Student: The target is a peptidyl-prolyl cis-trans isomerase from a flowering plant: MTSSSSRSSSGGEKVTASHILIKHQGSRRKASWKDPEGHVISNTTKDAAVSQLKSLREDIVSGKAKFEDVAATHSDCSSAKRGGDLGPFGKGQMQKPFEEATYALKVGEISDIVETDSGVHIIKRTA

The starting nanobody, numbered sequentially, is: EVQLVESGGGVVQPGGSLRLSCVASRILVDESIMAWYRQTPGNQRDWLATIGIAGTTTYADSVKGRFTVSRDNAKNTVYLQMNSLRPEDTALYYCRDYFGGYWGQGTLVTVSS

Computed backbone of the complex, before any changes:
Amino acid sequence: MTSSSSRSSSGGEKVTASHILIKHQGSRRKASWKDPEGHVISNTTKDAAVSQLKSLREDIVSGKAKFEDVAATHSDCSSAKRGGDLGPFGKGQMQKPFEEATYALKVGEISDIVETDSGVHIIKRTA
Amino acid sequence: EVQLVESGGGVVQPGGSLRLSCVASRILVDESIMAWYRQTPGNQRDWLATIGIAGTTTYADSVKGRFTVSRDNAKNTVYLQMNSLRPEDTALYYCRDYFGGYWGQGTLVTVSS
């Protein structure tokens, strides 16, 4: 299987990252692979989603849980199937707050909470 | 269960057009990077076009200017508009959810005189 275009001229250098997305009642799309009817999402406040994700982040950073396992269980993104792995991407492909946060990370670094229209994220830059 | 179902393939003469559709279930097409690939027998799948979450599109050189990827979020559908088709465009065409790694079953496009 061929990867996406090898040209990097339009978006600069690509990054590789993983993330965990927690949706809430303010999310643009109040459904996901694990909550297709959106019942949990529609009853989750943004503050509750942020609190949950901060707790999950603490578990990851402290070594109590692996990022990939937490993503597989808790993330509302389809990348949960791949442990949160988004693969390589360039500029213009993600929502702007997500893109900016990812490009600001050093390889190996996990972001603070990042808000987008999709919900709240933590991002791990892997390359 | 997550499914991607492609449709719209068929037989068309060189210079003709087709529009392919990819309907998704249990994932949202505007919350992943969605892509189109194609495959000929005995070869790897070749990337053709990508539409990002923010709507930015990119294309392989072989199809740029002839193919257009788009989506309809309300119908949870990604499209590939294929114009100026050539015999070398004959292939099985696949939709992919890049984040989840899901593939559809494919839809066959045959370009022959």

Tutor: Every structure and outcome here is a computed prediction, not a laboratory measurement.

Student: In the binder's CDR2, Ile53 pairs backbones with target Gln93 and packs against Met94 and Gln95, while Thr56 hydrogen-bonds to target Gly92. Is binding lost with I53P+T56G?

Tutor: No, predicted binding is preserved, so the starting design remains the running best. Pro53 keeps only the Met94 contact, but binder Ala54 takes over the Gln93 bond and Gly56 pairs backbones with Gly92, which probably compensates.

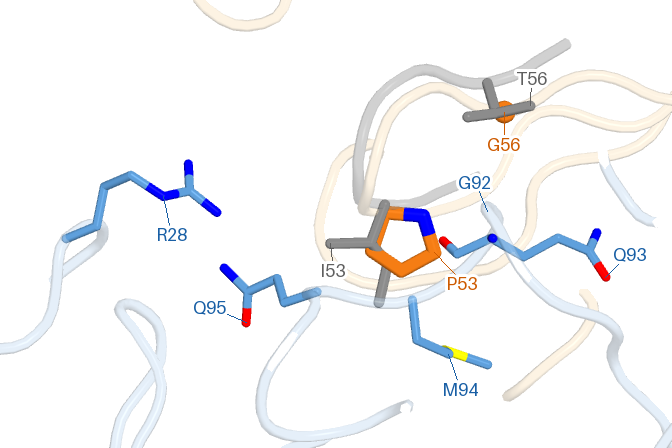
I53P+T56G near target Gly92 to Gln95, with old side chains gray, new ones orange and target residues blue. Only one of the repeated predictions is pictured each time, with dashes for its possible hydrogen bonds; the discussion ignores those that don't recur across predictions.

Student: Is I53Q, replacing that same isoleucine, predicted to strengthen or weaken binding?

Tutor: To weaken it. Gln53 keeps the contacts and adds a hydrogen bond to target Gln95's backbone, so nothing local explains the decline. Farther away, binder Asp30 and Glu31 lose bonds to target Arg28.

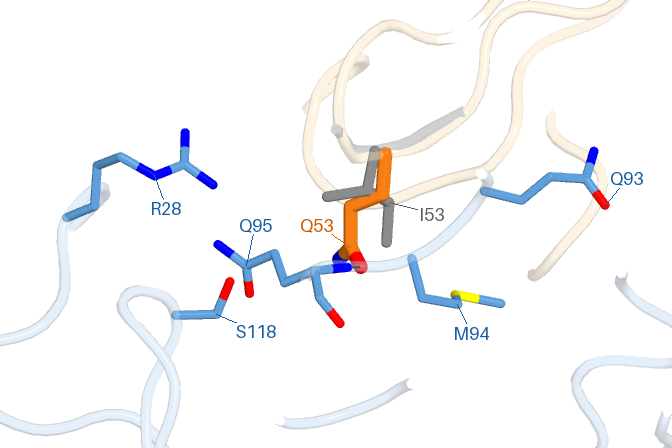
I53Q with target Gln93, Met94 and Gln95.

Student: The backbone of binder Gly100, in CDR3, hydrogen-bonds to target Ser78. Is binding preserved with G100S?

Tutor: No, predicted binding is reduced. Ser100 only rests against Ser78, and binder Phe99 loses its backbone bond to target Arg82. A side chain may disturb how the loop sits.

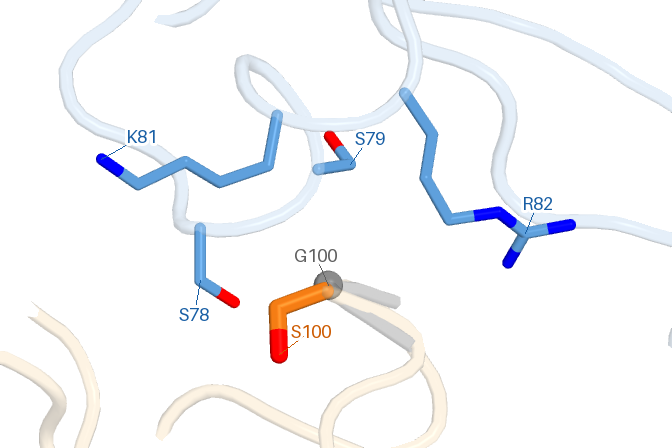
G100S with target Ser78, Ser79, Lys81 and Arg82.

Student: Next door, binder Gly101 only grazes target Lys81 and Arg82. Is G101D predicted to be the better binder?

Tutor: No, comparable, and it isn't kept. Asp101 gains a backbone hydrogen bond to Lys81, but its acid forms no salt bridge, which may be why it adds little.

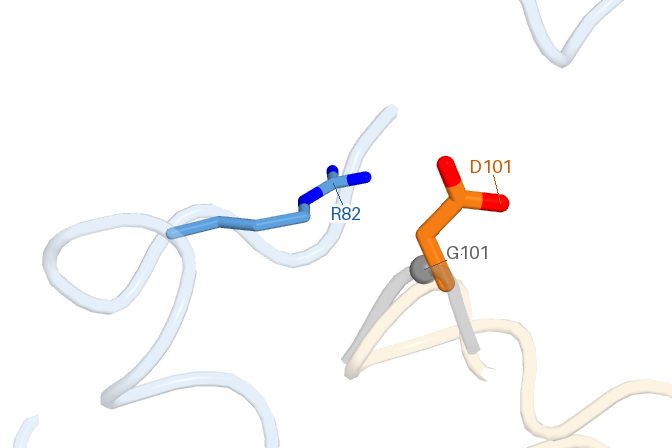
G101D beside target Arg82.

Student: G100A adds just a methyl to the glycine bonded to target Ser78. Is binding lost?

Tutor: Yes, predicted binding declines sharply. Ala100 touches target Ser78 and Lys81 but loses the hydrogen bond, and binder Asp30 and Glu31 lose bonds to target Arg28. Even a methyl seems hard to accommodate.

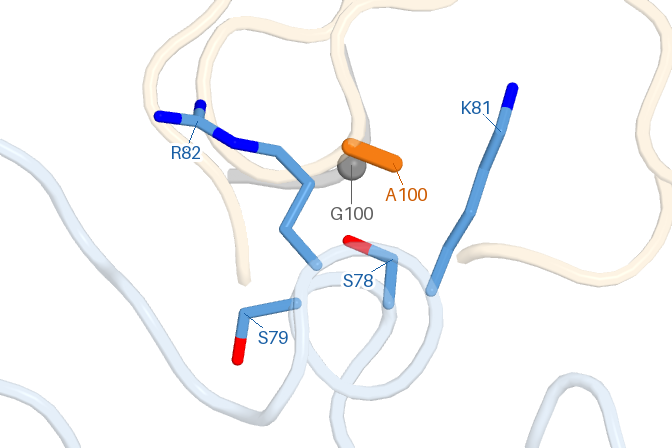
G100A with target Ser78, Ser79, Lys81 and Arg82.

Student: Binder Thr56 lies against target Gly92 and bonds to its backbone. Should T56R strengthen or weaken binding?

Tutor: It is predicted to strengthen it, and becomes the running best. Arg56 still lies against Gly92 but now bonds to target Lys91's backbone, plausibly because a long hydrogen-bond donor can reach that carbonyl. Binder Leu28 and Asp30 also gain packing.

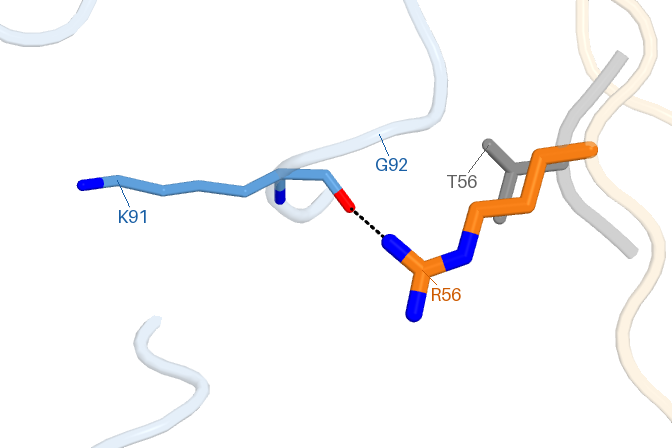
T56R with target Lys91 and Gly92.

Student: In this design, CDR3's Tyr98 bonds through its backbone to target Arg82 and through its side chain to target Pro88's backbone. Is binding preserved with Y98L?

Tutor: Yes, predicted binding is essentially preserved, and the running best stands. Leu98 loses the Pro88 bond but keeps the Arg82 one, which needs no particular side chain. The tyrosine's hydroxyl appears dispensable.

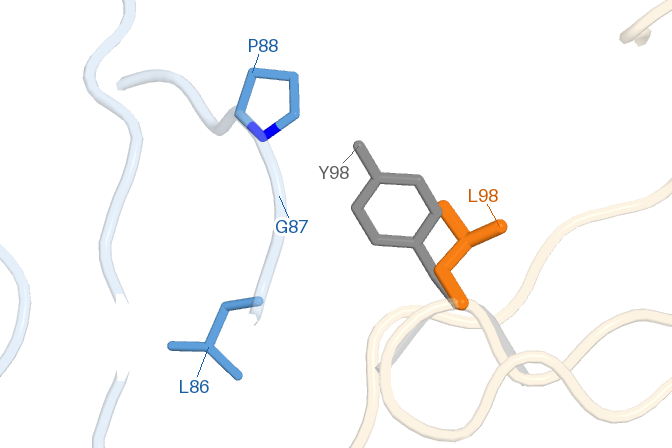
Y98L with target Leu86, Gly87 and Pro88.

Student: CDR1's Leu28 packs against target Arg29 and Ala31. Is the L28F mutant the better binder?

Tutor: Yes, predicted better, so it joins T56R in the running best. Phe28 keeps the same partners, and binder Asn73 gains a backbone bond to Arg29, although binder Glu31 lets go of target Arg28 and Ser118. A flat ring probably covers the arginine better than leucine does.

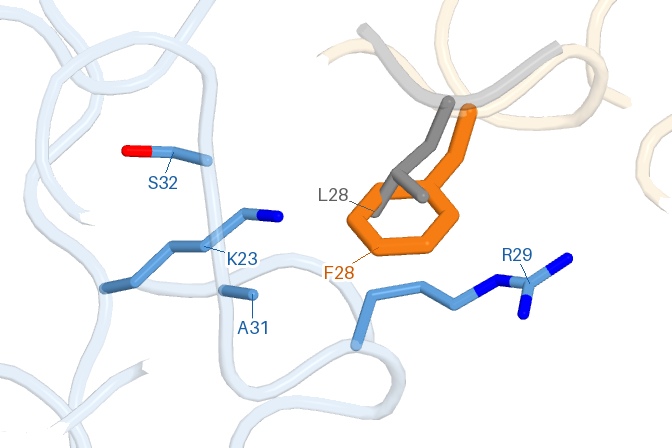
L28F with target Arg29, Ala31 and Ser32.

Student: Binder Phe99 nestles among target Cys77, Ser79, Leu86 and Met94, and binder Tyr102 leans on target Lys81. Is binding lost with F99L+Y102F?

Tutor: Yes, predicted binding declines. Phe102 still meets Lys81, but Leu99 no longer reaches Cys77 or Ser79, and binder Arg96 comes close to the like-charged target Arg82. An underfilled pocket is plausible, though the edits' effects can't be separated.

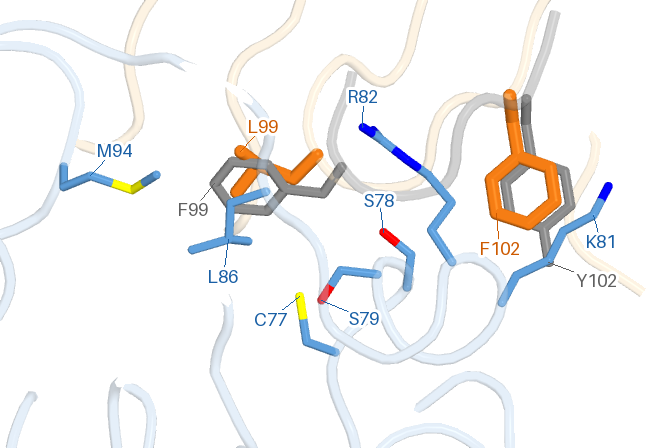
F99L+Y102F with target Cys77, Ser79, Lys81, Leu86 and Met94.

Student: G100N puts an amide on the glycine bonded to target Ser78. Should that strengthen or weaken binding?

Tutor: It is predicted to weaken it greatly. Asn100 bonds to target Arg82 instead, and the binder shifts, losing contacts in CDR1 and CDR2. Making room for the side chain apparently costs more than the new bond returns.

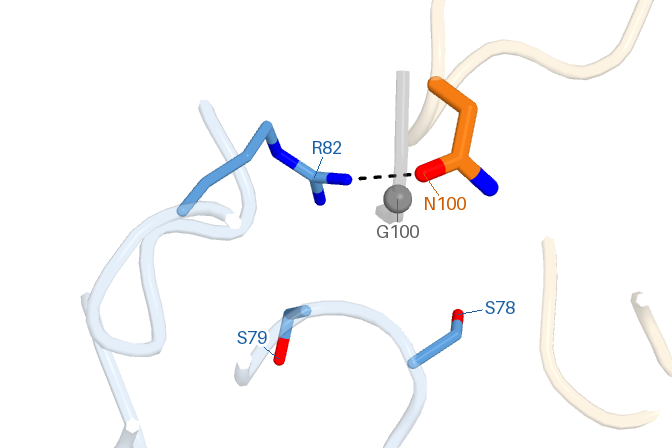
G100N with target Ser78, Ser79 and Arg82.

Student: Binder Phe28 now covers target Arg29 and Ala31. Is binding preserved with F28D?

Tutor: No, it's predicted to be reduced. Asp28 forms a salt bridge with Arg29 but loses Ala31. With phenylalanine ahead of both leucine and aspartate, broad packing seems worth more here than pairing charges.

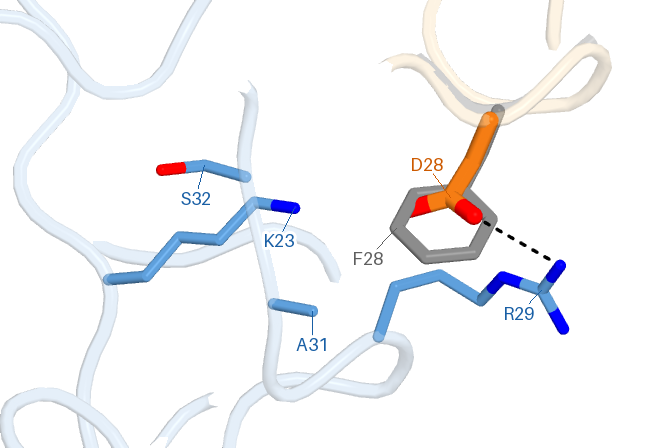
F28D with target Arg29, Ala31 and Ser32.

Student: G100Q gives the glycine at target Ser78 a longer amide. Is that mutant the better binder?

Tutor: No, predicted far worse. Gln100 bonds to Ser78's backbone, but binder Asp97 loses its bond to that serine, and CDR1 and CDR2 lose contacts too. Small or long, every replacement falls short, suggesting the loop needs glycine's compactness or backbone freedom.

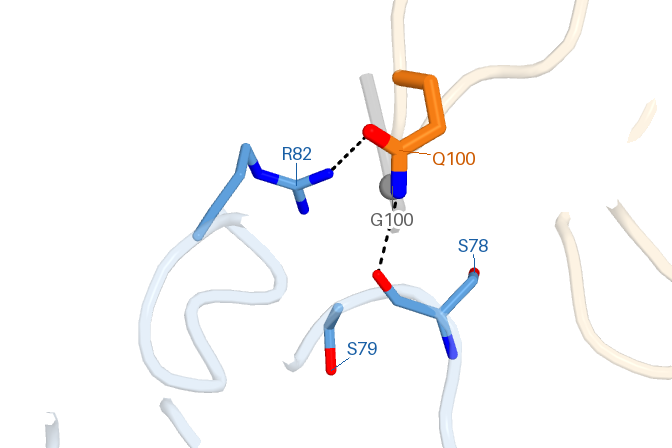
G100Q with target Ser78, Ser79 and Arg82.

Student: CDR1's Asp30 forms salt bridges with target Arg28 and Arg29, plus a backbone bond to Arg28. Is binding lost with D30K?

Tutor: Yes, predicted binding falls steeply. The mutant has no reliable placement on the target, so its contacts can't be read. Lysine presumably turns attraction to those arginines into repulsion.

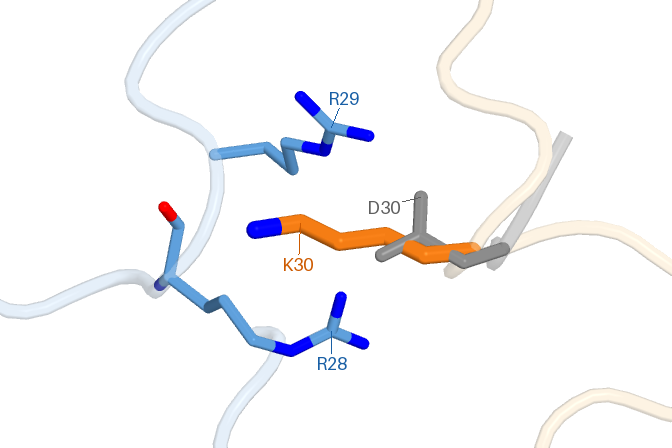
D30K laid onto the earlier design's pose, with target Arg28 and Arg29.

Student: Binder Glu31 makes a salt bridge with target Lys23 and packs against Arg29. Is E31W predicted to strengthen or weaken binding?

Tutor: To weaken it severely, again leaving the binder's position uncertain. Tryptophan removes the charge that complements Lys23, and its bulk may also fit poorly.

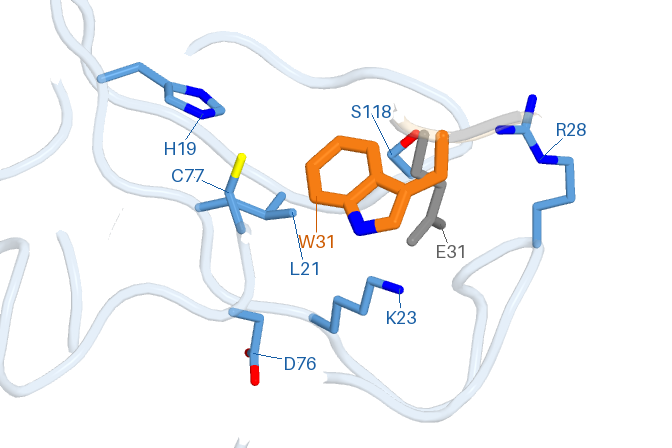
E31W with target Lys23, Arg28, Cys77 and Ser118.

Student: Is binding preserved with Y102N, which replaces the ring leaning on target Lys81?

Tutor: No, predicted binding is reduced. Asn102 hydrogen-bonds to Lys81, but the packing goes, as do bonds from binder Asp97 to target Ser78 and binder Arg26 to target Trp33. A ring along the lysine's hydrocarbon stem may steady the loop better.

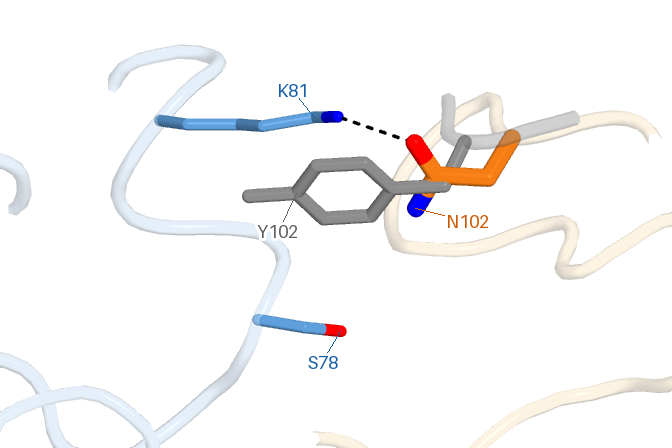
Y102N with target Ser78 and Lys81.

Student: CDR2's Tyr59 has no lasting contact with the target. Does Y59F make the better binder?

Tutor: No, predicted comparable, and it isn't adopted. Phe59 stays clear of the target too, so the missing hydroxyl probably has nothing to affect at the interface.

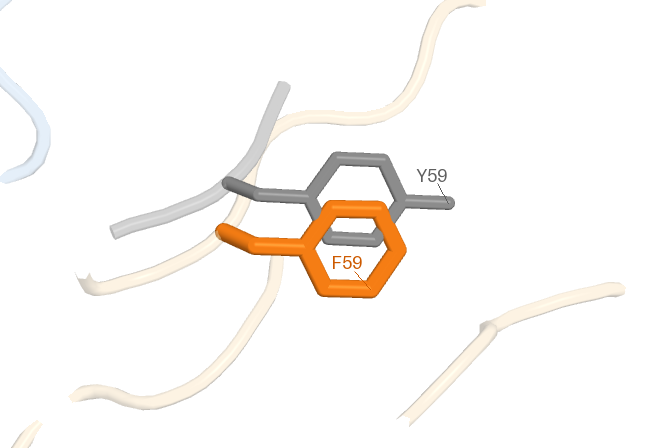
Y59F, with no target residue close enough to draw.

Student: CDR1's Arg26 pairs backbones with target Trp33 and touches Pro36, while binder Tyr98 bonds to target Arg82 and Pro88. Is binding lost with R26I+Y98L?

Tutor: No, it's predicted to improve, and both edits enter the running best. Ile26 trades the old contacts for packing against Trp33, while Leu98 keeps only the Arg82 bond. Y98L alone was neutral on an earlier design, which points toward hydrophobic contact with the tryptophan, but R26I is never tried alone.

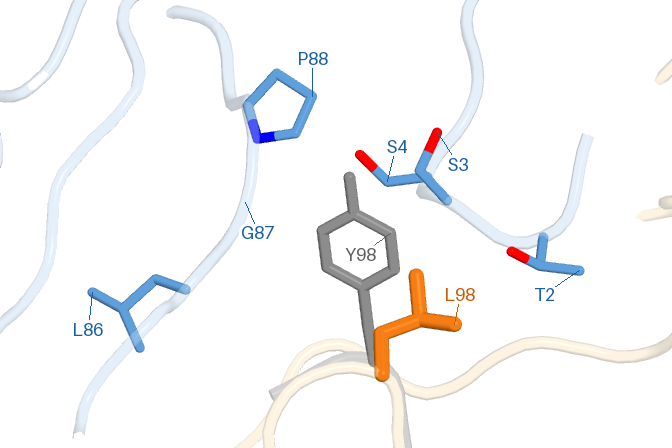
Y98L with target Thr2 to Ser4 and Leu86 to Pro88.

Student: E31G removes the side chain paired with target Lys23 and lying against Arg29. Should that strengthen or weaken binding?

Tutor: It is predicted to weaken it greatly. Gly31 merely brushes target Cys77, and binder Arg56 loses its bond to target Lys91. Since tiny and bulky replacements both fare badly, the lost glutamate and its charge are the likeliest cause.

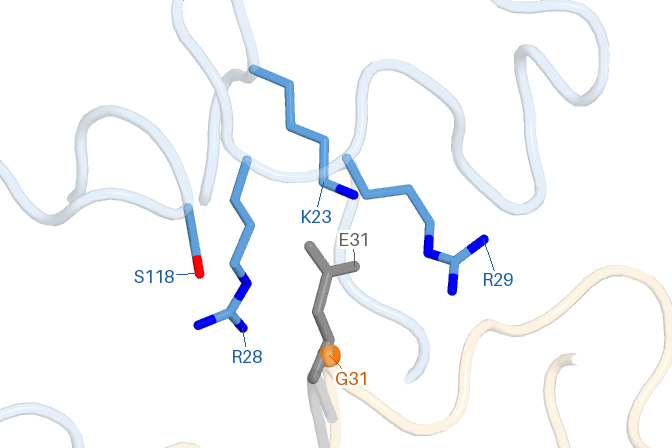
E31G with target Lys23, Arg28, Arg29 and Ser118.

Student: Binder Leu98 holds target Arg82 through its backbone. Is binding preserved with L98I?

Tutor: Yes, essentially preserved in the prediction, so leucine stays. Ile98 makes the same bond, consistent with this position working mainly through its backbone.

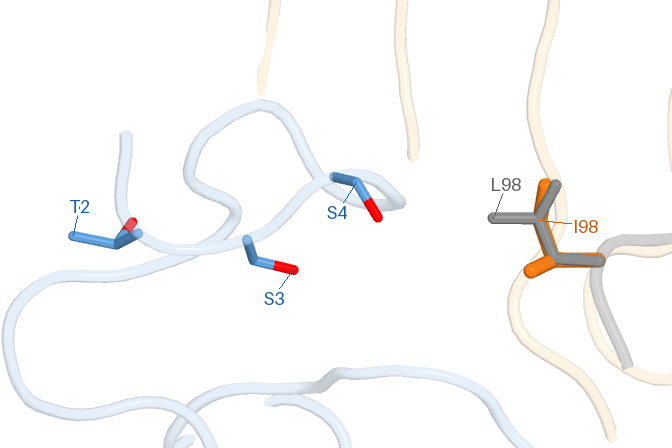
L98I with target Thr2, Ser3 and Ser4.

Student: Which design is best overall?

Tutor: The one carrying R26I+L28F+T56R+Y98L, predicted to bind far better than the start, with a confidently modelled interface: EVQLVESGGGVVQPGGSLRLSCVASIIFVDESIMAWYRQTPGNQRDWLATIGIAGRTTYADSVKGRFTVSRDNAKNTVYLQMNSLRPEDTALYYCRDLFGGYWGQGTLVTVSS

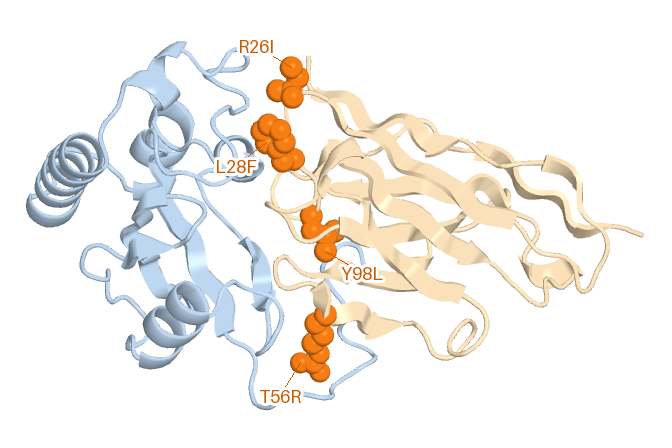
The final complex, with the target pale blue, the binder pale orange and side chains that differ from the start as orange spheres.

Student: What does this target want from a binder?

Tutor: In CDR1, the predictions favor acids at 30 and 31, facing target Lys23, Arg28 and Arg29, and an aromatic ring at 28 over target Arg29 and Ala31. Isoleucine at 26, against target Trp33, is favored less certainly.

In CDR2, they favor arginine at 56, reaching target Lys91's backbone, and isoleucine over glutamine at 53, beside target Gln93 to Gln95.

In CDR3, they favor glycine at 100 against target Ser78, a ring at 102 along target Lys81, and probably phenylalanine at 99 among target Cys77, Ser79, Leu86 and Met94. Binder positions 59, 98 and 101 tolerate the changes tried.

They warn most against adding a side chain at 100, reversing the charge at 30 or removing the acid at 31. They also disfavor trading the rings at 28 and 102 for small polar groups, even when a new salt bridge or hydrogen bond results.